A tryptophan on one of the target's helices marked the binding site, flanked by loops rich in proline and acidic residues. The target was a MIP18 family-like domain-containing protein, and the binder was an antibody Fv.

Target sequence: MSVETPPMEGAPLIRPSSTDHPLHEQIVEACRSVFDPEIPVNIYDLGLIYTIEISDEAEVDIIMTLTAPGCPVAGEMPGWVAEAVEPLPGVKQVNVALTWEPPWGMEMMSDEARLELGFM

Starting design: VH: QVQLVQSGAEVKKPGSSVKVSCKASGGTFDDLSFSWVRQAPGQGLEYLGYILVYQGYSRYNQKFKGRVTITADKSTSTAYMELSSLRSEDTAVYYCARGDEDGDYGSYLAYWGQGTMVTVSS VL: DVVMTQSPLSLPVTLGQPASISCRSSQSVLFQGSVNLLYWFQQRPGQSPRRLIYKASNRSSGVPDRFSGSGSGTDFTLKISRVEAEDVGVYYCMQSVEFPPTFGQGTKLEIK

Backbone model:
């Protein structure tokens, strides 16, 4: 059951994440408060959050991407994610980093996002 | 050095279609959004839509009621805009424009093509 | 659609004097409480538009420092500290906070 597999199409968090941690769901909901300016979906359901790692000391490391390097809010978005997560009760520290590997694609959206955009 | 070179002027009859090309050089084509904007003679600017090239995602101003299609061809570094069911009010200069790649990136419409005049007359 | 309203629509200016163009949006262009998605373009006679300012106050590469943008939310201003002959043309503001991006009507700058 715990075999590491490639992410399925339509499943956010394409890298191993701390999904069993008590803070995980709150951090996901915080990420859902941040929106892409071009595709009208929150960034978690868009698949821009690649991993959420949470230490035993409640230090949160988020690796994310953008829809493209030319995104109009590329310089701002990691800060918005940090600002959404930092005030959560129990969070000690948050670090958000950008990656371009793998490049984001439409297949990384959740099924909910596809339905909302009319692809399903 | 970024350059956007558009196809030449077109004269079209009402009810027909036009497809304008925009060939990009300099910079990385796949990483970009390309927008199309038009300007009727003596008028202001009107946004038609964009494509996110790598993603293959396009979005269109609903004002055009599905008459506009925006595509890209990565192998030729060329973006396209096709406008169908042409009317006389579609007479305009059509511009392509792209975002920039500079540093902490600015956003839309950093670099513009020279424009393509499309004249729709009976 | 967000309506962008410029004033004045015609702006005669003496060479070497300052110029100021106002742009007001029908709703805030502030995205995520953080960045104003507001742009200024210049279109010289017979030329394509050229982006001058992005995100309300950032000059595009190659734009002289006599151009500056300011404002927040719904009220924005483009200033030219010392108008030169090459500044003749039409100036447009644009928002990209809500699709479709929309432009102001344009302000025609002329030398008296």
């Amino acid at each position: 059951m715990s075999v590491e597999t490639p992410p399925m199409e339509g499943a956010p968090l394409i890298r191993p994440s701390s999904t069993d941690h008590p803070l995980h769901e709150q951090i996901v909901e915080a990420c859902r408060s941040v929106f892409d300016p071009e595709i009208p979906v929150n960034i978690y359901d868009l698949g821009l959050i690649y991993t959420i790692e949470i230490s035993d000391e409640a230090e949160v490391d988020i690796i994310m991407t953008l829809t493209a390097p030319g995104c109009p809010v590329a310089g701002e978005m990691p800060g918005w994610v940090a600002e959404a997560v930092e005030p959560l009760p129990g969070v000690k520290q948050v670090n958000v980093a950008l990656t371009w590997e793998p490049p984001w694609g439409m297949e990384m959206m959740s099924d909910e996002a596809r339905l909302e955009l009319g692809f399903m | 050095q970024v350059q956007l070179v558009q196809s030449g002027a077109e004269v079209k009859k009402p009810g027909s279609s036009v497809k304008v090309s925009c060939k990009a050089s300099g910079g990385t084509f796949d990483d970009l959004s390309f927008s199309w904007v038009r300007q009727a003679p003596g008028q202001g600017l009107e946004y038609l839509g964009y494509i996110l090239v790598y993603q293959g995602y396009s979005r269109y101003n609903q004002k055009f009621k599905g008459r506009v299609t925006i595509t890209a061809d990565k192998s030729t570094s060329t973006a396209y805009m096709e406008l169908s069911s042409l009317r006389s009010e579609d007479t305009a200069v059509y511009y392509c424009a792209r975002g920039d790649e500079d540093g902490d990136y600015g956003s839309y419409l950093a670099y513009w093509g020279q424009g393509t005049m499309v004249t729709v007359s009976s | 659609d967000v309506v962008m309203t410029q004033s004045p629509l015609s702006l005669p200016v003496t060479l070497g004097q300052p110029a100021s163009i106002s742009c007001r949006s029908s709703q805030s262009v502030l995205f995520q409480g953080s960045v104003n998605l507001l742009y200024w373009f210049q279109q010289r006679p017979g030329q394509s538009p050229r982006r001058l300012i992005y995100k309300a106050s950032n000059r595009s590469s190659g734009v002289p420092d006599r151009f500056s943008g300011s404002g927040s939310g719904t009220d924005f201003t483009l200033k030219i500290s010392r108008v030169e002959a090459e500044d003749v043309g039409v100036y447009y503001c644009m928002q990209s906070v809500e699709f479709p991006p929309t432009f102001g009507q344009g302000t025609k700058l002329e030398i008296k």

All structures and effects were computed, with no laboratory measurement behind them. Numbering runs sequentially along each chain and follows no antibody scheme.

In the starting model, light-chain CDR-L1 gathered around that tryptophan, target Trp80. Heavy-chain CDR-H2 covered target Glu38, Ile39 and Pro40, while CDR-H3 lay along target Gly70 to Pro72. Each candidate was made from, and compared with, the best design so far, called the reference.

The light-chain P101Y variant was predicted to be a stronger binder than the starting design. The proline, in CDR-L3, had made no lasting contact with the target, and the tyrosine only grazed target Pro37. Elsewhere, heavy-chain Tyr54 gained a hydrogen bond to the backbone of target Trp104, so the benefit may have come partly from a shift in how the Fv sat. The swap was carried forward.

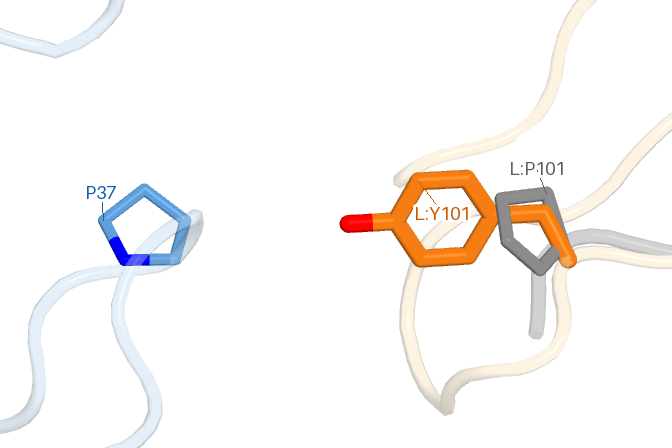
Light-chain P101Y near target Pro37, with the old side chain in gray, the new one in orange and the target in blue. The close-ups each come from a single predicted structure, whose polar contacts are dashed; some don't hold up in repeat predictions, and the text doesn't count them.

When heavy-chain L52I and G106F were applied together, modelled binding weakened. Ile52 in CDR-H2 lay against target Glu38 and Ile39, as the leucine had. In CDR-H3, Gly106 had only brushed target Pro72, whereas the phenylalanine reached target Pro37, Val73 and Trp80. Other contacts were rearranged: heavy-chain Ser33 gained a hydrogen bond to target Glu38, but heavy-chain Tyr54 and Gln55 lost theirs to target Trp104 and Thr67. The new packing may have come at the expense of the CDR-H2 fit, though neither swap could be blamed alone. Both were dropped.

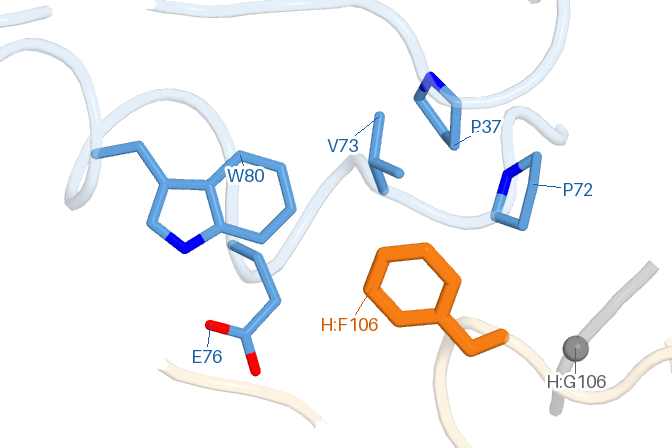
Heavy-chain G106F with target Pro37, Pro72, Val73 and Trp80.

Given heavy-chain Y54V, the binder was expected to hold the target about as well as the reference did. The CDR-H2 tyrosine had rested on target Thr67 and Ala68 and bonded to the backbone of Trp104. Valine kept none of this, and heavy-chain Gln55 also drew away from target Ile39. These contacts therefore appeared dispensable. The reference retained its tyrosine.

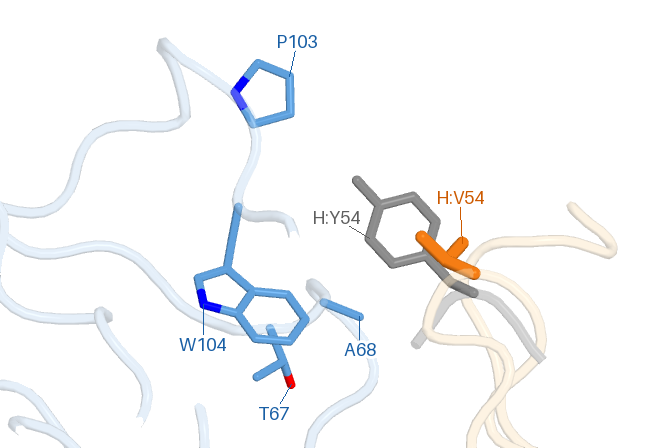
Heavy-chain Y54V with target Thr67, Ala68, Pro103 and Trp104.

The heavy-chain Y57Q candidate was predicted to be a far weaker binder than the reference. Tyr57, also in CDR-H2, had covered a hydrophobic patch formed by target Ile39, Pro40, Leu117 and Phe119. The variant could not be placed reliably on the target, leaving its contacts unknown. A flexible, polar amide was probably a poor substitute for a broad ring on this surface.

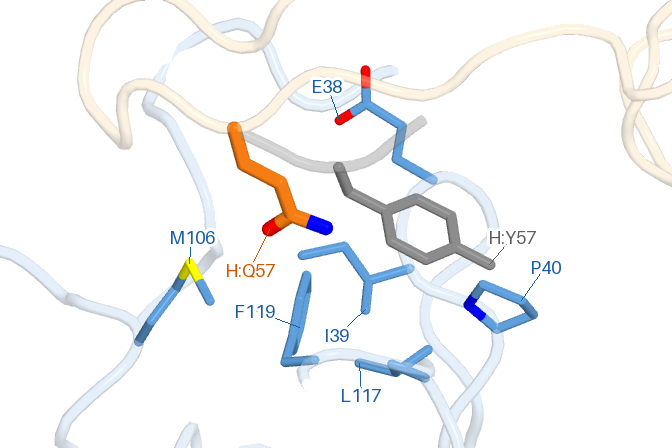
Heavy-chain Y57Q with target Ile39, Pro40, Leu117 and Phe119.

When heavy-chain Q55D was applied, computed binding fell sharply. The glutamine had fitted against target Ile39, Thr67 and Trp104, forming a hydrogen bond with Thr67. No dependable arrangement emerged for the aspartate variant. Aspartate is shorter, lacks a side-chain hydrogen-bond donor and would bring negative charge to a partly nonpolar spot, any of which could have mattered.

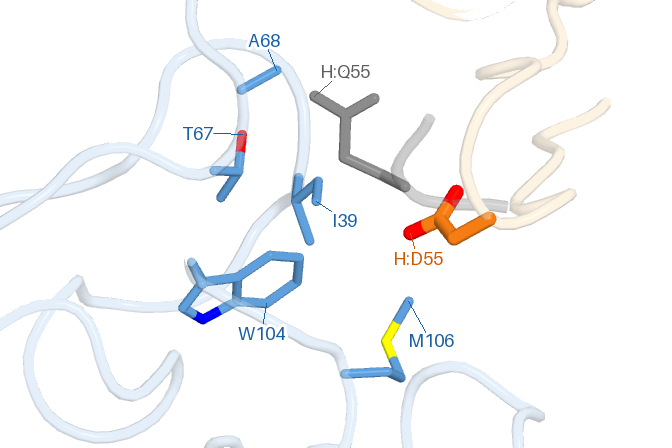
Heavy-chain Q55D with target Ile39, Thr67 and Trp104.

With heavy-chain L52H, the Fv was expected to bind much worse. Leucine had supplied nonpolar packing against target Glu38 and Ile39, and the histidine complex was too uncertain to interpret. A flat, polar imidazole plausibly suited this space less well than an aliphatic side chain. The reference stayed unchanged.

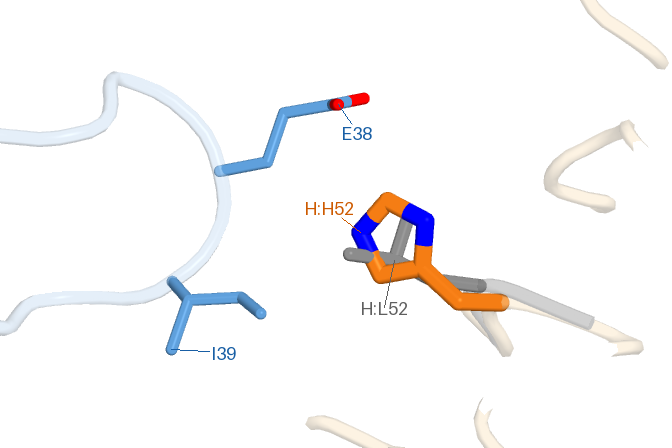
Heavy-chain L52H with target Glu38 and Ile39.

The heavy-chain S107M variant was a weaker predicted binder than the reference. Serine and methionine at this CDR-H3 position both made only glancing contact with target Pro72. The longer hydrophobic side chain thus found no extra packing, and the contacts did not explain the decline.

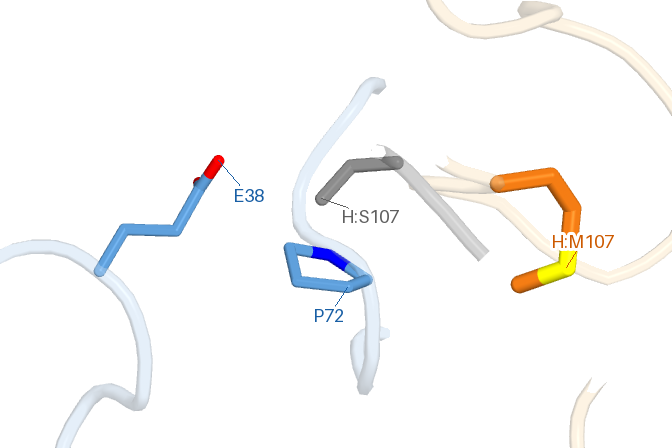
Heavy-chain S107M with target Glu38 and Pro72.

When light-chain Q32N was introduced, the modelled interaction weakened. The CDR-L1 glutamine had leaned on target Val34 and Trp80 and formed a hydrogen bond to the backbone of Phe35. In this model, asparagine kept only the Trp80 contact. It carries the same amide on a side chain one methylene shorter, which suggested that length mattered here. Glutamine was retained.

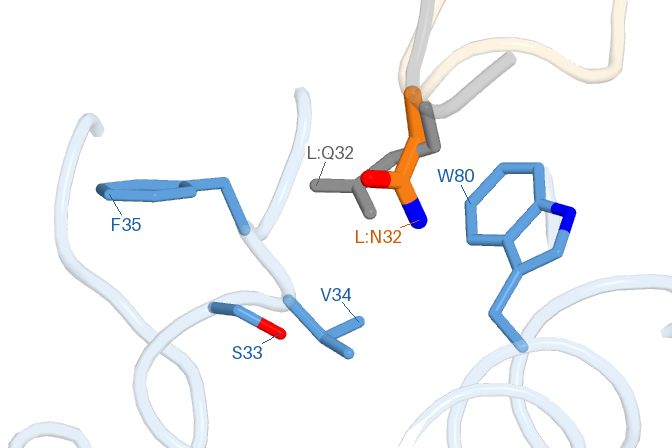
Light-chain Q32N with target Val34, Phe35 and Trp80.

Given both heavy-chain S107E and Y108T, the binder was expected to bind the target better. Glu107 skimmed target Pro72, much as the serine had. Tyr108, its neighbour in CDR-H3, had packed against target Glu38 and hydrogen-bonded to it, whereas threonine made no persistent contact. The contacts offered no reason for the gain, and credit could not be assigned to either swap. Both joined light-chain P101Y in the new reference.

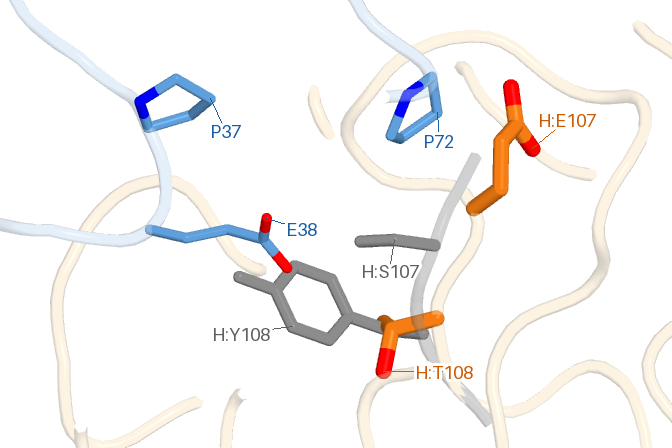
Heavy-chain S107E and Y108T with target Pro37, Glu38 and Pro72.

The candidate combining heavy-chain Y54L and D104Y was predicted to be a weaker binder than this reference. Leu54 gave up the tyrosine's contacts with target Thr67 and Trp104 and scarcely reached Ala68. In CDR-H3, Asp104 had had no stable partner on the target, while the new tyrosine settled against target Leu98 and Trp100. That added packing brought no net benefit, and this candidate alone could not show which swap was responsible. Neither was kept.

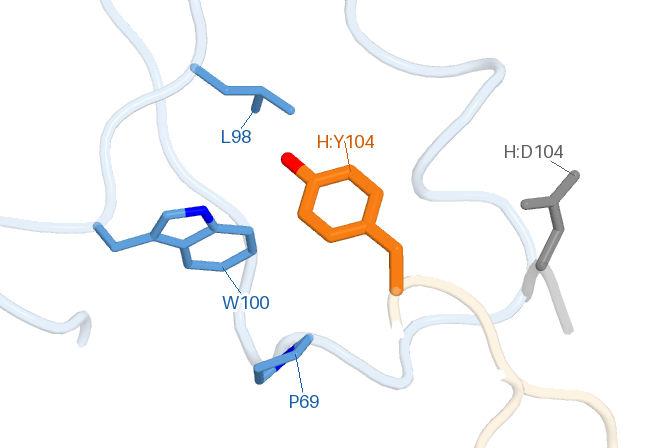
Heavy-chain D104Y with target Pro69, Leu98 and Trp100.

When heavy-chain D104Y was applied by itself, predicted binding stayed about the same. In place of the unengaged aspartate, the tyrosine now lightly touched target Cys71 and Ala74. The preceding loss therefore seemed to stem from heavy-chain Y54L or from the pairing, although the contacts did not show why leucine would be costly where valine had been tolerated. The reference kept the aspartate.

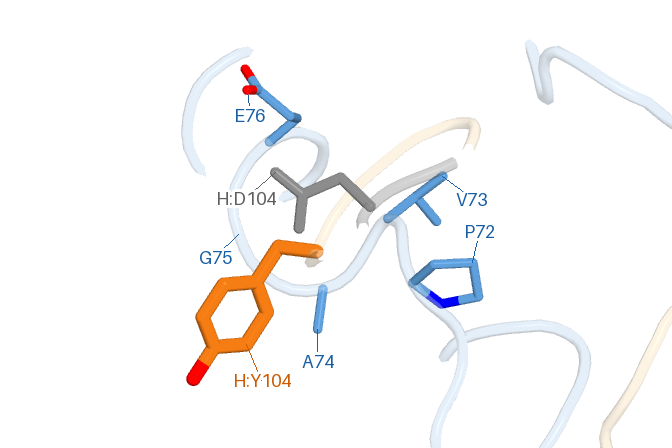
Heavy-chain D104Y with the target segment from Pro72 to Glu76.

With light-chain Q32I, the Fv was expected to bind far worse. Glutamine had combined packing on target Val34 and Trp80 with a bond to the Phe35 backbone, and the isoleucine variant yielded no trustworthy binding geometry. A branched hydrocarbon presumably could not reproduce either the reach or the polar tip of glutamine.

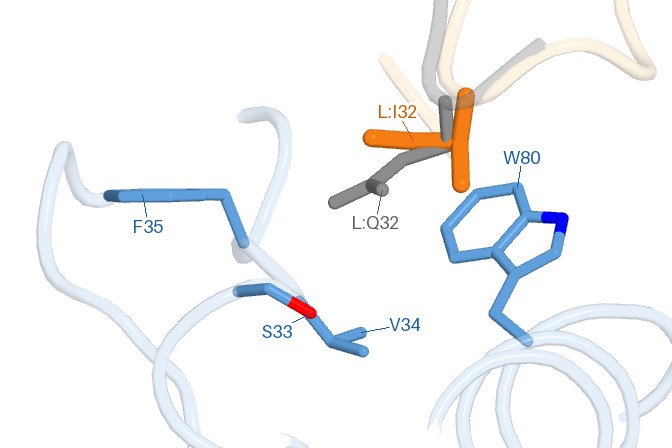
Light-chain Q32I with target Ser33, Val34, Phe35 and Trp80.

The heavy-chain E107F variant was computed to be a weaker binder than the reference. Phenylalanine packed against target Pro72, which glutamate had only skimmed, so closer contact did not help. Together with the methionine result, this suggested that the position was better suited to a polar side chain than to a large hydrophobic one.

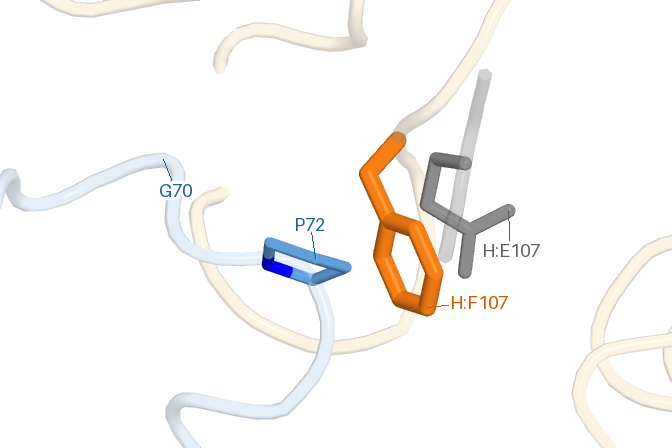
Heavy-chain E107F with target Gly70 and Pro72.

When light-chain Q32N was applied again, now alongside heavy-chain Glu107 and Thr108, predicted binding weakened greatly. This time asparagine preserved the glutamine's contacts with target Val34 and Trp80, as well as the hydrogen bond to the Phe35 backbone. The contacts thus left the drop unexplained. Since asparagine fared worse with or without that bond, its loss could not be the whole reason that glutamine was preferred.

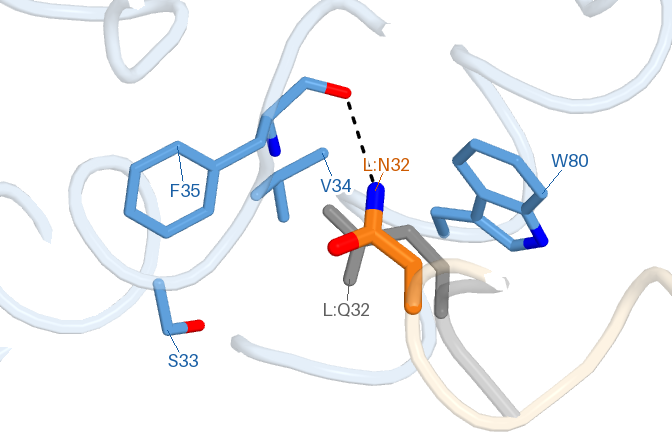
Light-chain Q32N with target Ser33, Val34, Phe35 and Trp80.

Given heavy-chain T108K, the binder was expected to hold the target more tightly. Threonine had not engaged the target, whereas lysine lay along target Glu38 and formed a salt bridge with it. A long side chain ending in a positive charge was a natural complement to this carboxylate and probably accounted for the gain. The swap entered the reference.

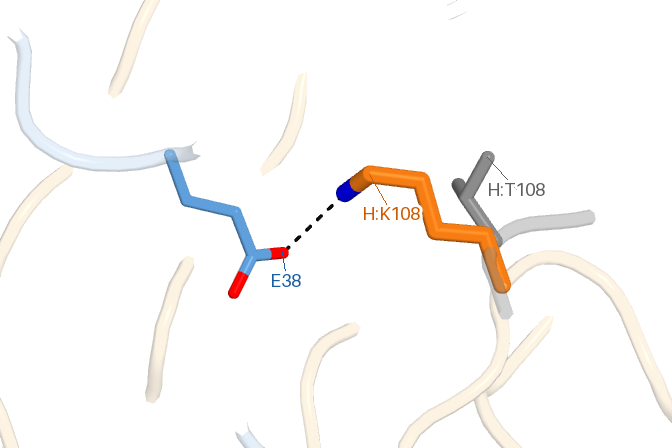
Heavy-chain T108K with target Glu38.

The light-chain S34P candidate was predicted to be a weaker binder than the reference. The CDR-L1 serine had sat against target Trp80 and hydrogen-bonded to it, while proline made no sustained contact. Light-chain Lys55 also lost its bond to the backbone of target Pro72, and heavy-chain Tyr54 shifted its packing from target Trp104 to Thr67, Ala68 and Pro69. Removing the hydroxyl and constraining the loop may both have contributed. Serine was retained.

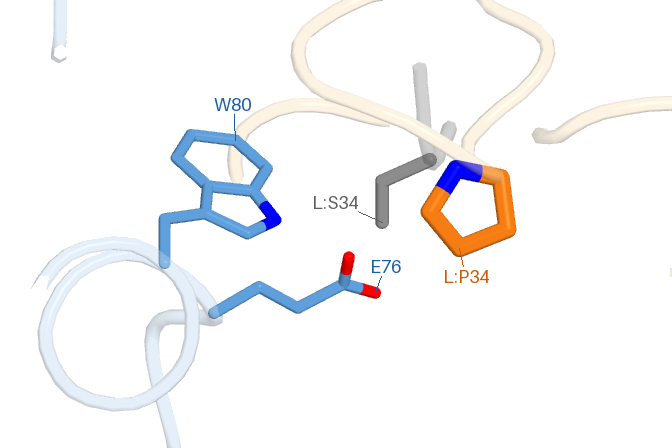
Light-chain S34P with target Glu76 and Trp80.

The best design overall differed from the start by light-chain P101Y and heavy-chain S107E and Y108K, the last reached by way of threonine. It was predicted to bind far better than the starting design, with moderate confidence in the modelled interface.

Final design: VH: QVQLVQSGAEVKKPGSSVKVSCKASGGTFDDLSFSWVRQAPGQGLEYLGYILVYQGYSRYNQKFKGRVTITADKSTSTAYMELSSLRSEDTAVYYCARGDEDGDYGEKLAYWGQGTMVTVSS VL: DVVMTQSPLSLPVTLGQPASISCRSSQSVLFQGSVNLLYWFQQRPGQSPRRLIYKASNRSSGVPDRFSGSGSGTDFTLKISRVEAEDVGVYYCMQSVEFPYTFGQGTKLEIK

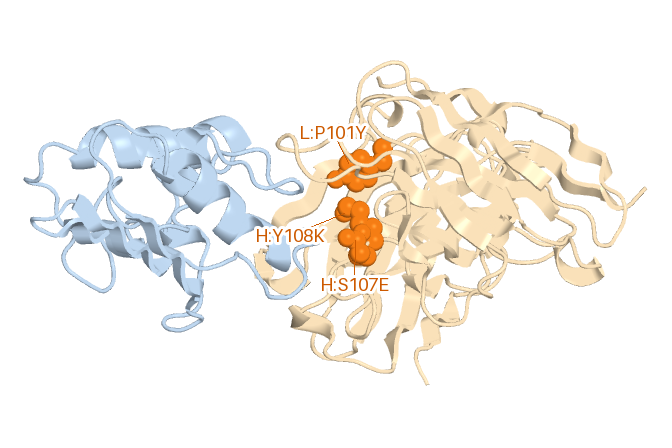
The whole final complex, with the target in pale blue, the binder in pale orange and the side chains that differ from the start as orange spheres.

Taken together, the predictions favored a binder anchored through CDR-H2 and CDR-L1. On the heavy chain, that meant an aromatic Tyr57 over the target's Ile39, Pro40, Leu117 and Phe119, an aliphatic Leu52 beside target Ile39, and a neutral Gln55 bonding to target Thr67. On the light chain, it meant the full length and amide of Gln32 at the target's Phe35 backbone and the small hydroxyl of Ser34 at target Trp80. A positive charge at heavy-chain position 108 was favored opposite target Glu38, as was tyrosine at light-chain position 101, despite its scant direct contact. Light-chain Phe31 and Val35 on target Trp80, and the salt bridge from light-chain Lys55 to target Glu76, were present in the starting and final models but were never varied.

The predictions argued against replacing the hydrophobic CDR-H2 anchors with polar residues, placing aspartate at heavy-chain position 55, shortening or branching light-chain Gln32, and putting proline at light-chain position 34. Added hydrophobic bulk in CDR-H3 brought no predicted gain wherever it was tried, and at heavy-chain position 107 the models preferred polar serine or glutamate.